Client: The target is cytidine deaminase: MAAAVLSKSGKIYTGVCVDTACTLGVCAERNALFNMITNGETKISRVLALMSDGKNGAPCGACREFMVQMMEKDYQNVEVMMDYESNKVMTLGELTPEWWL

The starting nanobody is: QVQLQESGGGLVQAGGSLRLSCAGSGRTSSIDLMAWFRQAPGKEREFVSSILLIDDVTVYRDSVKGRFTIARDNAANAVYLQMNSLKPEDTAVYYCAAIDFHELEEYWGQGTQVTVSS

Consultant: All structures and outcomes here are computed predictions about the binding interface, not measurements.

Client: Numbering sequentially along each chain, is the nanobody likely to gain or lose affinity with proline in place of Leu33 and valine in place of Ile99?

Consultant: Likely to lose it. Leu33 in CDR1 rests against target Leu50, and Ile99 in CDR3 against target Tyr84. Smaller replacements may lose that packing, but the variant cannot be placed reliably.

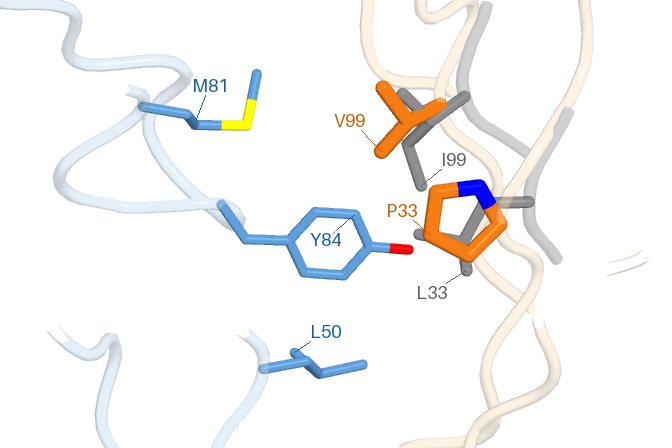
Proline in place of Leu33 and valine in place of Ile99, with old side chains gray, new ones orange, and target Leu50, Met81 and Tyr84 blue. The close-ups each come from a single predicted structure, whose polar contacts are dashed; the text counts only contacts that most of the models share.

Client: Is phenylalanine in place of Leu33, with arginine in place of Asp55, an improvement or a regression?

Consultant: A predicted regression, with no dependable structure. Asp55 in CDR2 hydrogen-bonds to target Thr14. The long, positive arginine could disrupt that bond, or phenylalanine could crowd target Leu50.

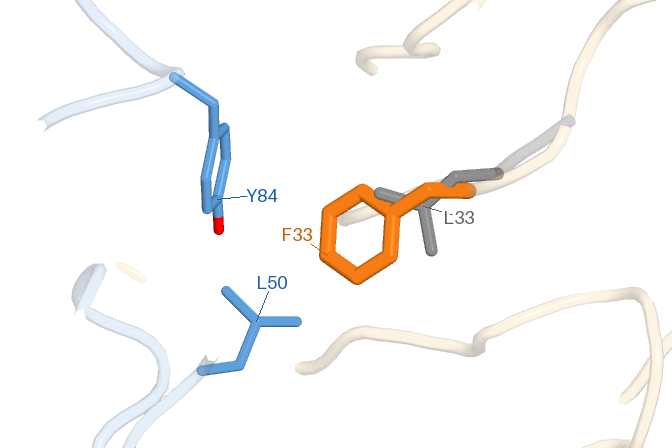
Phenylalanine in place of Leu33, with target Leu50 and Tyr84.

Client: What does tyrosine in place of Phe101 do to binding?

Consultant: It weakens predicted binding. Phe101 in CDR3 nestles among target Ala4, Leu6, Ile12, Arg46, Val47, Leu48 and Met81. Tyrosine's placement is uncertain, but burying its hydroxyl in this mostly nonpolar pocket is probably costly.

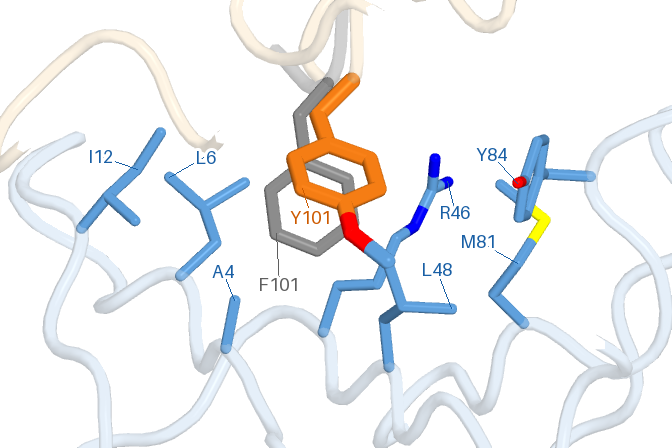
Tyrosine in place of Phe101, with target Ala4, Leu6, Ile12 and Leu48.

Client: In the model, does serine in place of Asp32 tighten or loosen the complex?

Consultant: Neither, so Asp32 stays. This CDR1 residue lies against target Ile12, which offers its charge no partner. That may explain the tolerance, though serine's contacts are unresolved.

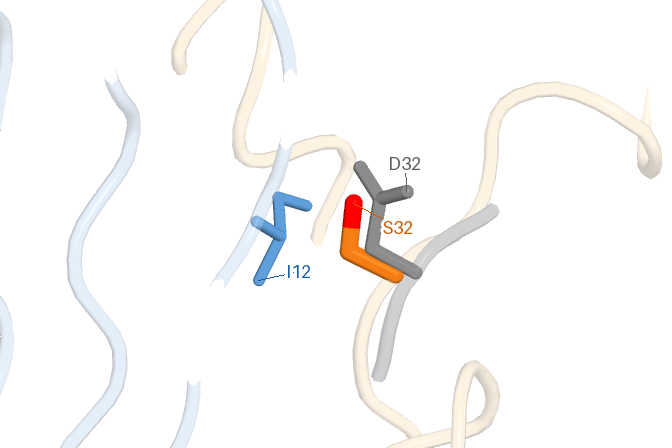
Serine in place of Asp32, with target Ile12.

Client: Is affinity likely to rise or fall with histidine in place of Asp55 and tryptophan in place of His102?

Consultant: Likely to fall. His102 in CDR3 touches target Leu6 and Ile12 and hydrogen-bonds to the target's Gly10 backbone, while Asp55 bonds to target Thr14. Both bonds are at risk, but no trustworthy structure shows their fate.

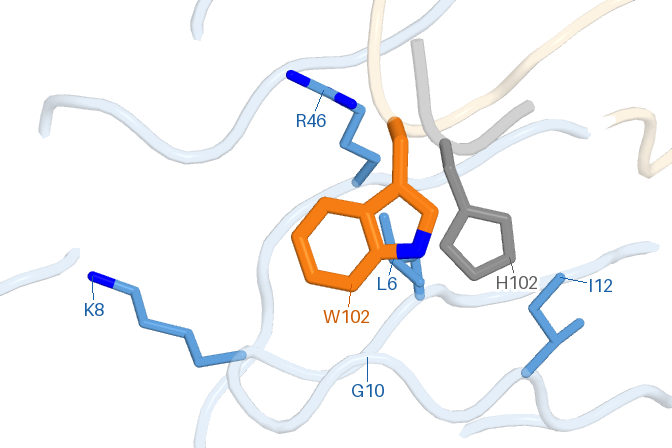
Tryptophan in place of His102, with target Leu6, Gly10 and Ile12.

Client: Is isoleucine in place of Leu33 an improvement or a regression?

Consultant: A predicted improvement, and it becomes the best design so far. Leucine's packing against target Leu50 gives way to a glancing contact with target Leu48, so the contacts do not explain the gain.

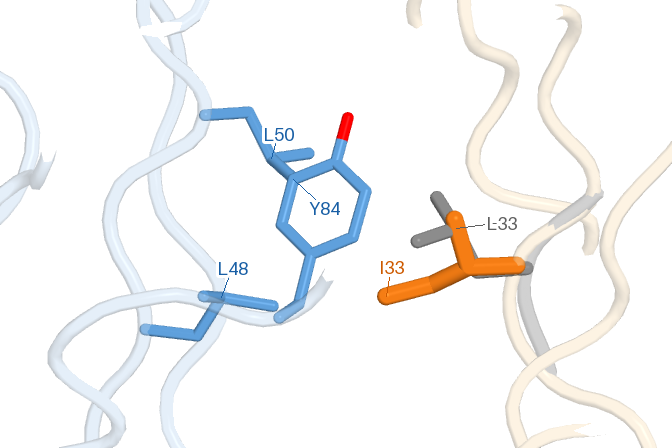
Isoleucine in place of Leu33, with target Leu48, Leu50 and Tyr84.

Client: What do arginine in place of Asp32 and lysine in place of Glu106 do to binding?

Consultant: They greatly weaken predicted binding. Asp32 meets target Ile12, and Glu106 in CDR3 skims the target from Tyr84 to Asn87. Two charge reversals may upset the electrostatics or the binder's loops, but without a reliable structure that is conjecture.

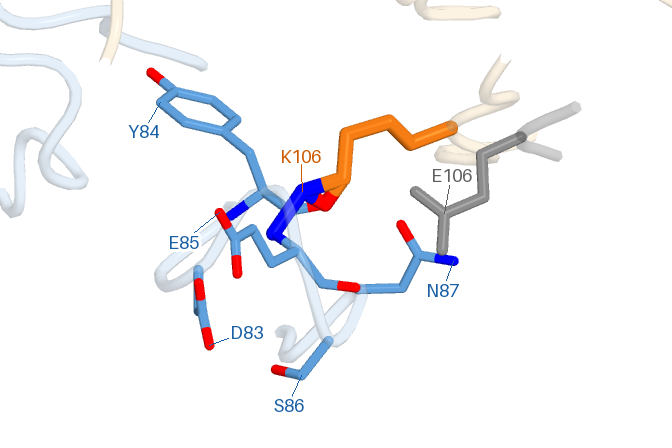
Lysine in place of Glu106, with target Tyr84, Glu85 and Asn87.

Client: Do serine in place of Leu52 and histidine in place of Glu106 tighten or loosen the modelled complex?

Consultant: They loosen it, leaving the predicted arrangement unclear. Leu52 in CDR2 spans target Thr14 and Leu50, which a small, polar serine probably cannot do. The histidine may also contribute.

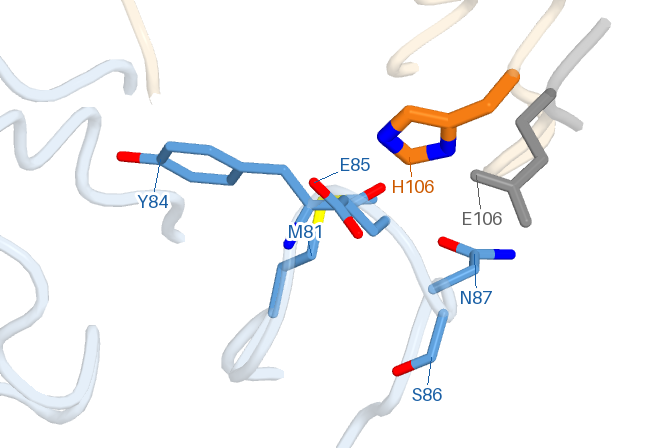
Histidine in place of Glu106, with target Tyr84, Glu85 and Asn87.

Client: Assess methionine in place of Ala35 with tyrosine in place of Leu104: is affinity gained or lost?

Consultant: A loss is predicted. Methionine in CDR1 reaches target Tyr84, and tyrosine in CDR3 keeps leucine's contacts with target Arg46, Met81 and Val89. However, its backbone hydrogen bond to target Asn87 disappears, and binder Leu52 and Val59 leave target Leu50. Such losses may outweigh the added packing.

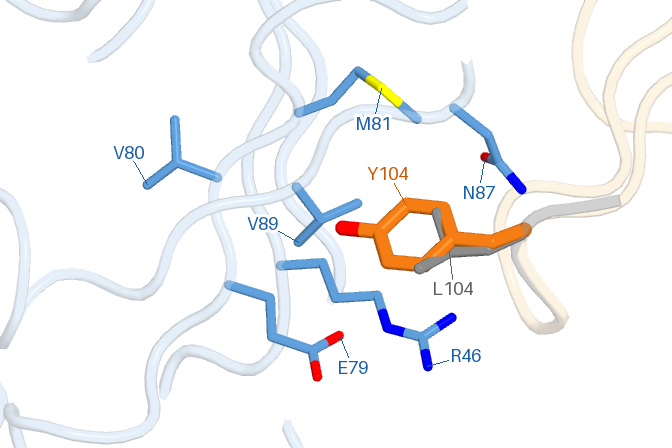
Tyrosine in place of Leu104, with target Arg46, Met81, Asn87 and Val89.

Client: Is glutamate in place of Ser50, with leucine in place of Phe101, an improvement or a regression?

Consultant: A large predicted regression, with no credible placement. Ser50 in CDR2 grazes target Leu50 and Tyr84, where glutamate might bury a charge. Leucine might also underfill the pocket that binder Phe101 occupies.

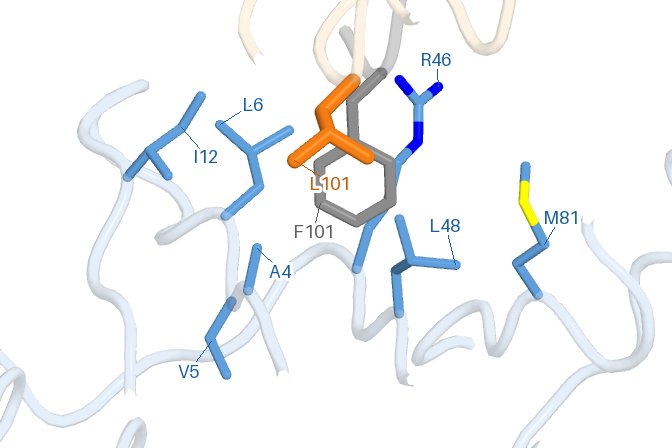
Leucine in place of Phe101, with target Ala4, Leu6, Ile12 and Leu48.

Client: What does serine in place of Val57 do?

Consultant: It weakens predicted binding. Val57 in CDR2 brushes target Ala2, Thr14 and Val16. The new contacts are uncertain, but serine probably gives this patch less nonpolar cover.

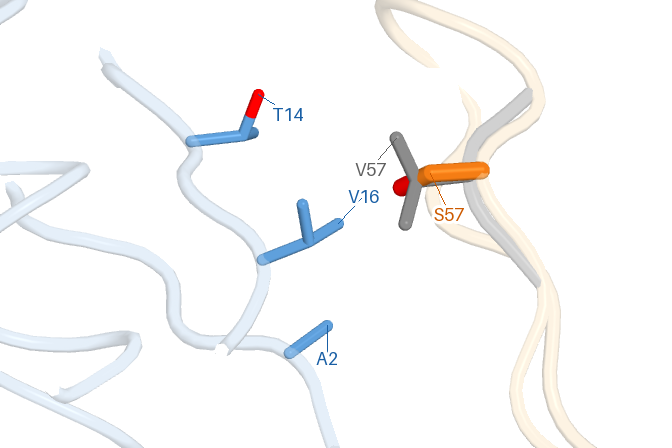
Serine in place of Val57, laid onto the earlier design's pose, with target Ala2, Thr14 and Val16.

Client: Does asparagine in place of Asp55 tighten or loosen the modelled complex?

Consultant: The modelled complex loosens. Asparagine keeps the hydrogen bond to target Thr14 but loses the packing there, despite new contacts elsewhere. Aspartate's charge or fit seems to matter beyond the bond itself.

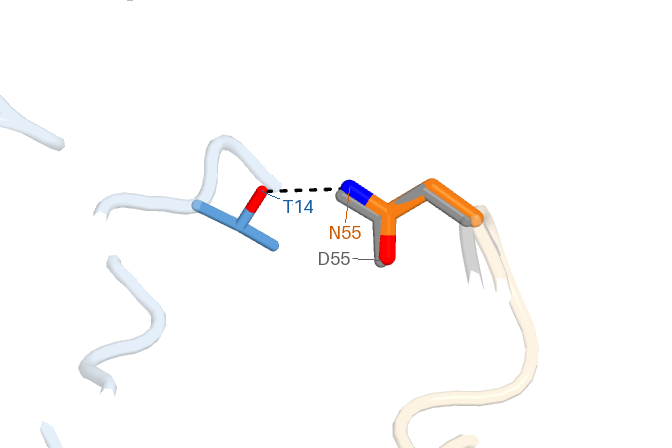
Asparagine in place of Asp55, with target Thr14.

Client: Is affinity likely to rise or fall with isoleucine in place of Val57 and leucine in place of Glu106?

Consultant: It is predicted to rise, and both are carried forward. Marginal contacts become real packing: Ile57 against target Val16, and Leu106 against target Tyr84 and Glu85. Removing a negative charge near that glutamate may also help. The gain comes although binder Leu104 loses its backbone bond to target Asn87, and neither substitution can be credited alone.

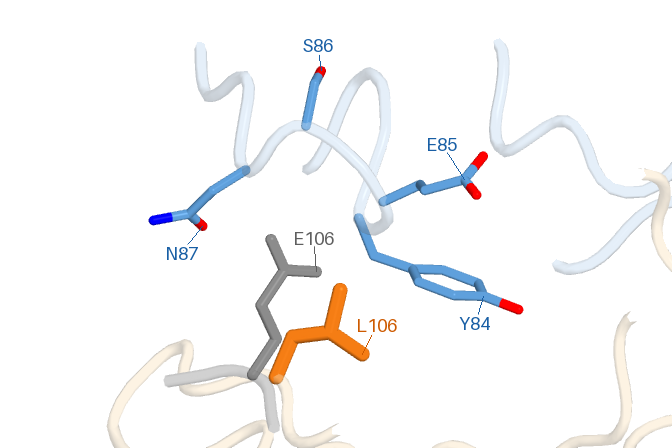
Leucine in place of Glu106, with target Tyr84 and Glu85.

Client: Is proline in place of Leu52 an improvement or a regression over the best design so far?

Consultant: A large predicted regression, with no settled geometry. Proline probably sacrifices leucine's contacts with target Thr14 and Leu50, and its rigid ring and missing amide hydrogen may distort CDR2.

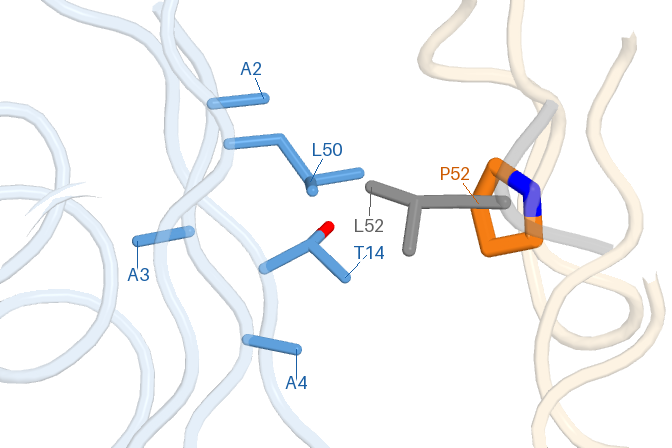
Proline in place of Leu52, with target Thr14 and Leu50.

Client: What does leucine in place of Ile99 do to binding?

Consultant: Nothing notable; predicted binding holds steady, and Ile99 stays. Leucine keeps target Tyr84 and adds target Met81, while binder Phe47 loses target Asp53. An extra local contact need not improve the whole interface.

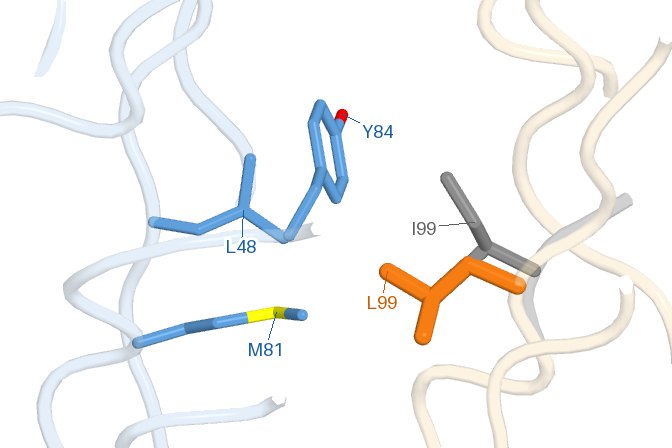
Leucine in place of Ile99, with target Leu48, Met81 and Tyr84.

Client: Does threonine in place of Ser50, together with leucine in place of Ile99, tighten or loosen the complex?

Consultant: It tightens the modelled complex, and both are kept. Threonine, one methyl larger, settles against target Leu50, which serine only grazes. Leu99 again reaches target Met81, and binder Ile33 and Ala35 close onto target Tyr84. Since leucine alone is neutral, threonine appears to make the difference, though it may need leucine alongside.

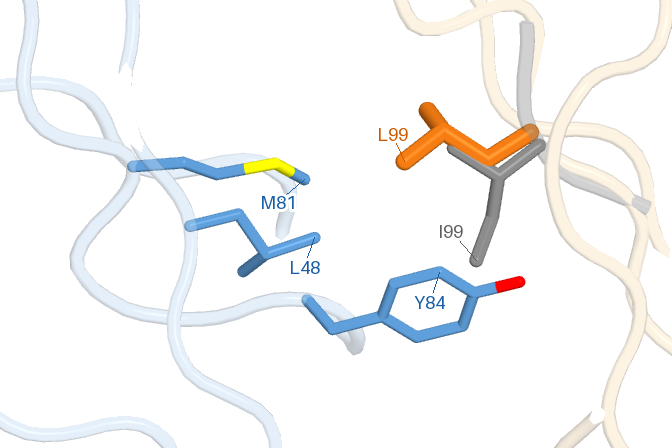
Leucine in place of Ile99 in the paired substitution, with target Leu48, Met81 and Tyr84.

Client: Is the design likely to gain or lose affinity with leucine in place of Ala97 and tryptophan in place of His102?

Consultant: Likely to lose it. Leu97 in CDR3 makes fuller contact with target Tyr84, but tryptophan gives up target Ile12 and the hydrogen bond to the target's Gly10 backbone. Both trials containing this tryptophan fare worse, which casts suspicion on it without isolating it.

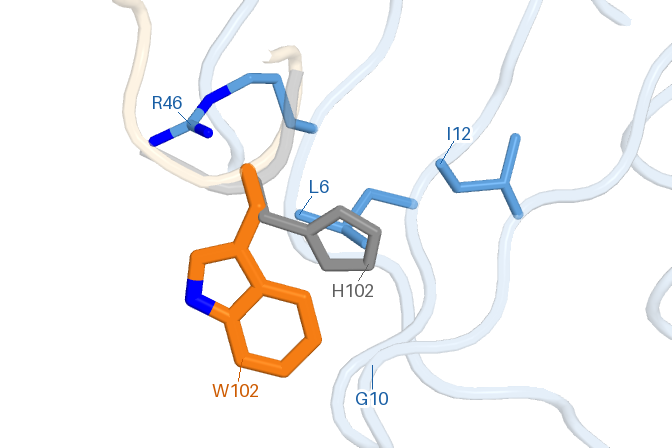
Tryptophan in place of His102, with target Leu6, Gly10, Ile12 and Arg46.

Client: Is leucine in place of Ile33, with asparagine in place of Thr50, an improvement or a regression?

Consultant: A predicted improvement, making this the best design so far. Asparagine trades threonine's packing against target Leu50 for a hydrogen bond to target Tyr84, while the restored Leu33 touches both. Isoleucine is preferred in the earlier setting, so the better choice at binder position 33 may depend on its neighbours, though these two effects cannot be separated.

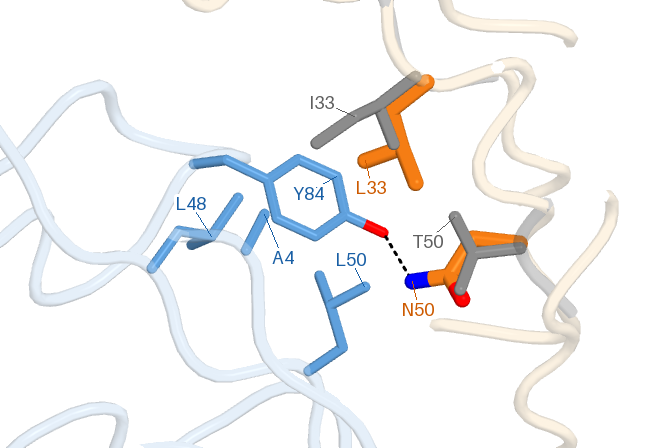
Leucine in place of Ile33 and asparagine in place of Thr50, with target Leu48, Leu50 and Tyr84.

Client: What does glutamine in place of Asn50 do to binding?

Consultant: Predicted binding holds steady, so Asn50 stays. The longer amide keeps the bond to target Tyr84 and reaches target Leu50. Losses elsewhere, including binder Leu104's backbone bond to target Asn87, may offset that.

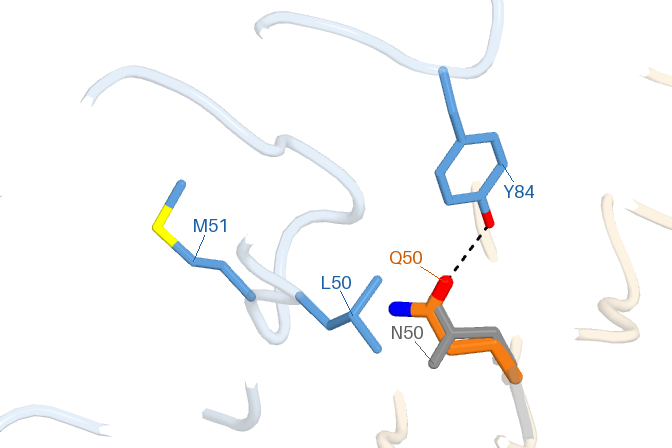
Glutamine in place of Asn50, with target Leu50, Met51 and Tyr84.

Client: Which design is best overall?

Consultant: The one carrying Asn50, Ile57, Leu99 and Leu106. It is predicted to bind far better than the start, with moderate confidence in its modelled interface: QVQLQESGGGLVQAGGSLRLSCAGSGRTSSIDLMAWFRQAPGKEREFVSNILLIDDITVYRDSVKGRFTIARDNAANAVYLQMNSLKPEDTAVYYCAALDFHELELYWGQGTQVTVSS

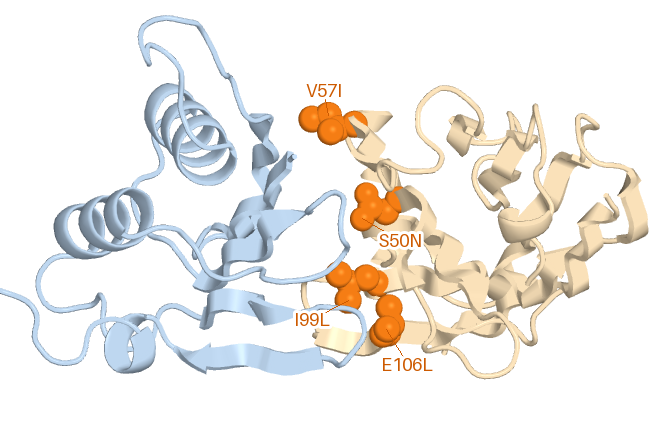
The whole final complex, with the target pale blue, the binder pale orange and side chains that differ from the start as orange spheres.

Client: What does this target want from a binder?

Consultant: The predictions favor nonpolar cover over its strands and nearby loops, with a few well-placed hydrogen bonds. In CDR3, that means phenylalanine at 101 in the pocket around target Leu6, Ile12 and Leu48, histidine at 102 bonding to target Gly10, and leucines at 99, 104 and 106 around target Met81 and Tyr84.

In CDR2, they favor leucine at 52, aspartate at 55 beside target Thr14, and a branched nonpolar residue at 57 against target Val16. An amide at binder position 50, paired with leucine at 33 in CDR1, suits target Tyr84 and Leu50.

They disfavor tyrosine at binder position 101, proline at 52, asparagine at 55 and serine at 57. Judging only from paired substitutions, they also argue against large aromatics at 102 and 104, a negative charge at 50, and reversing the charges at 32 and 106.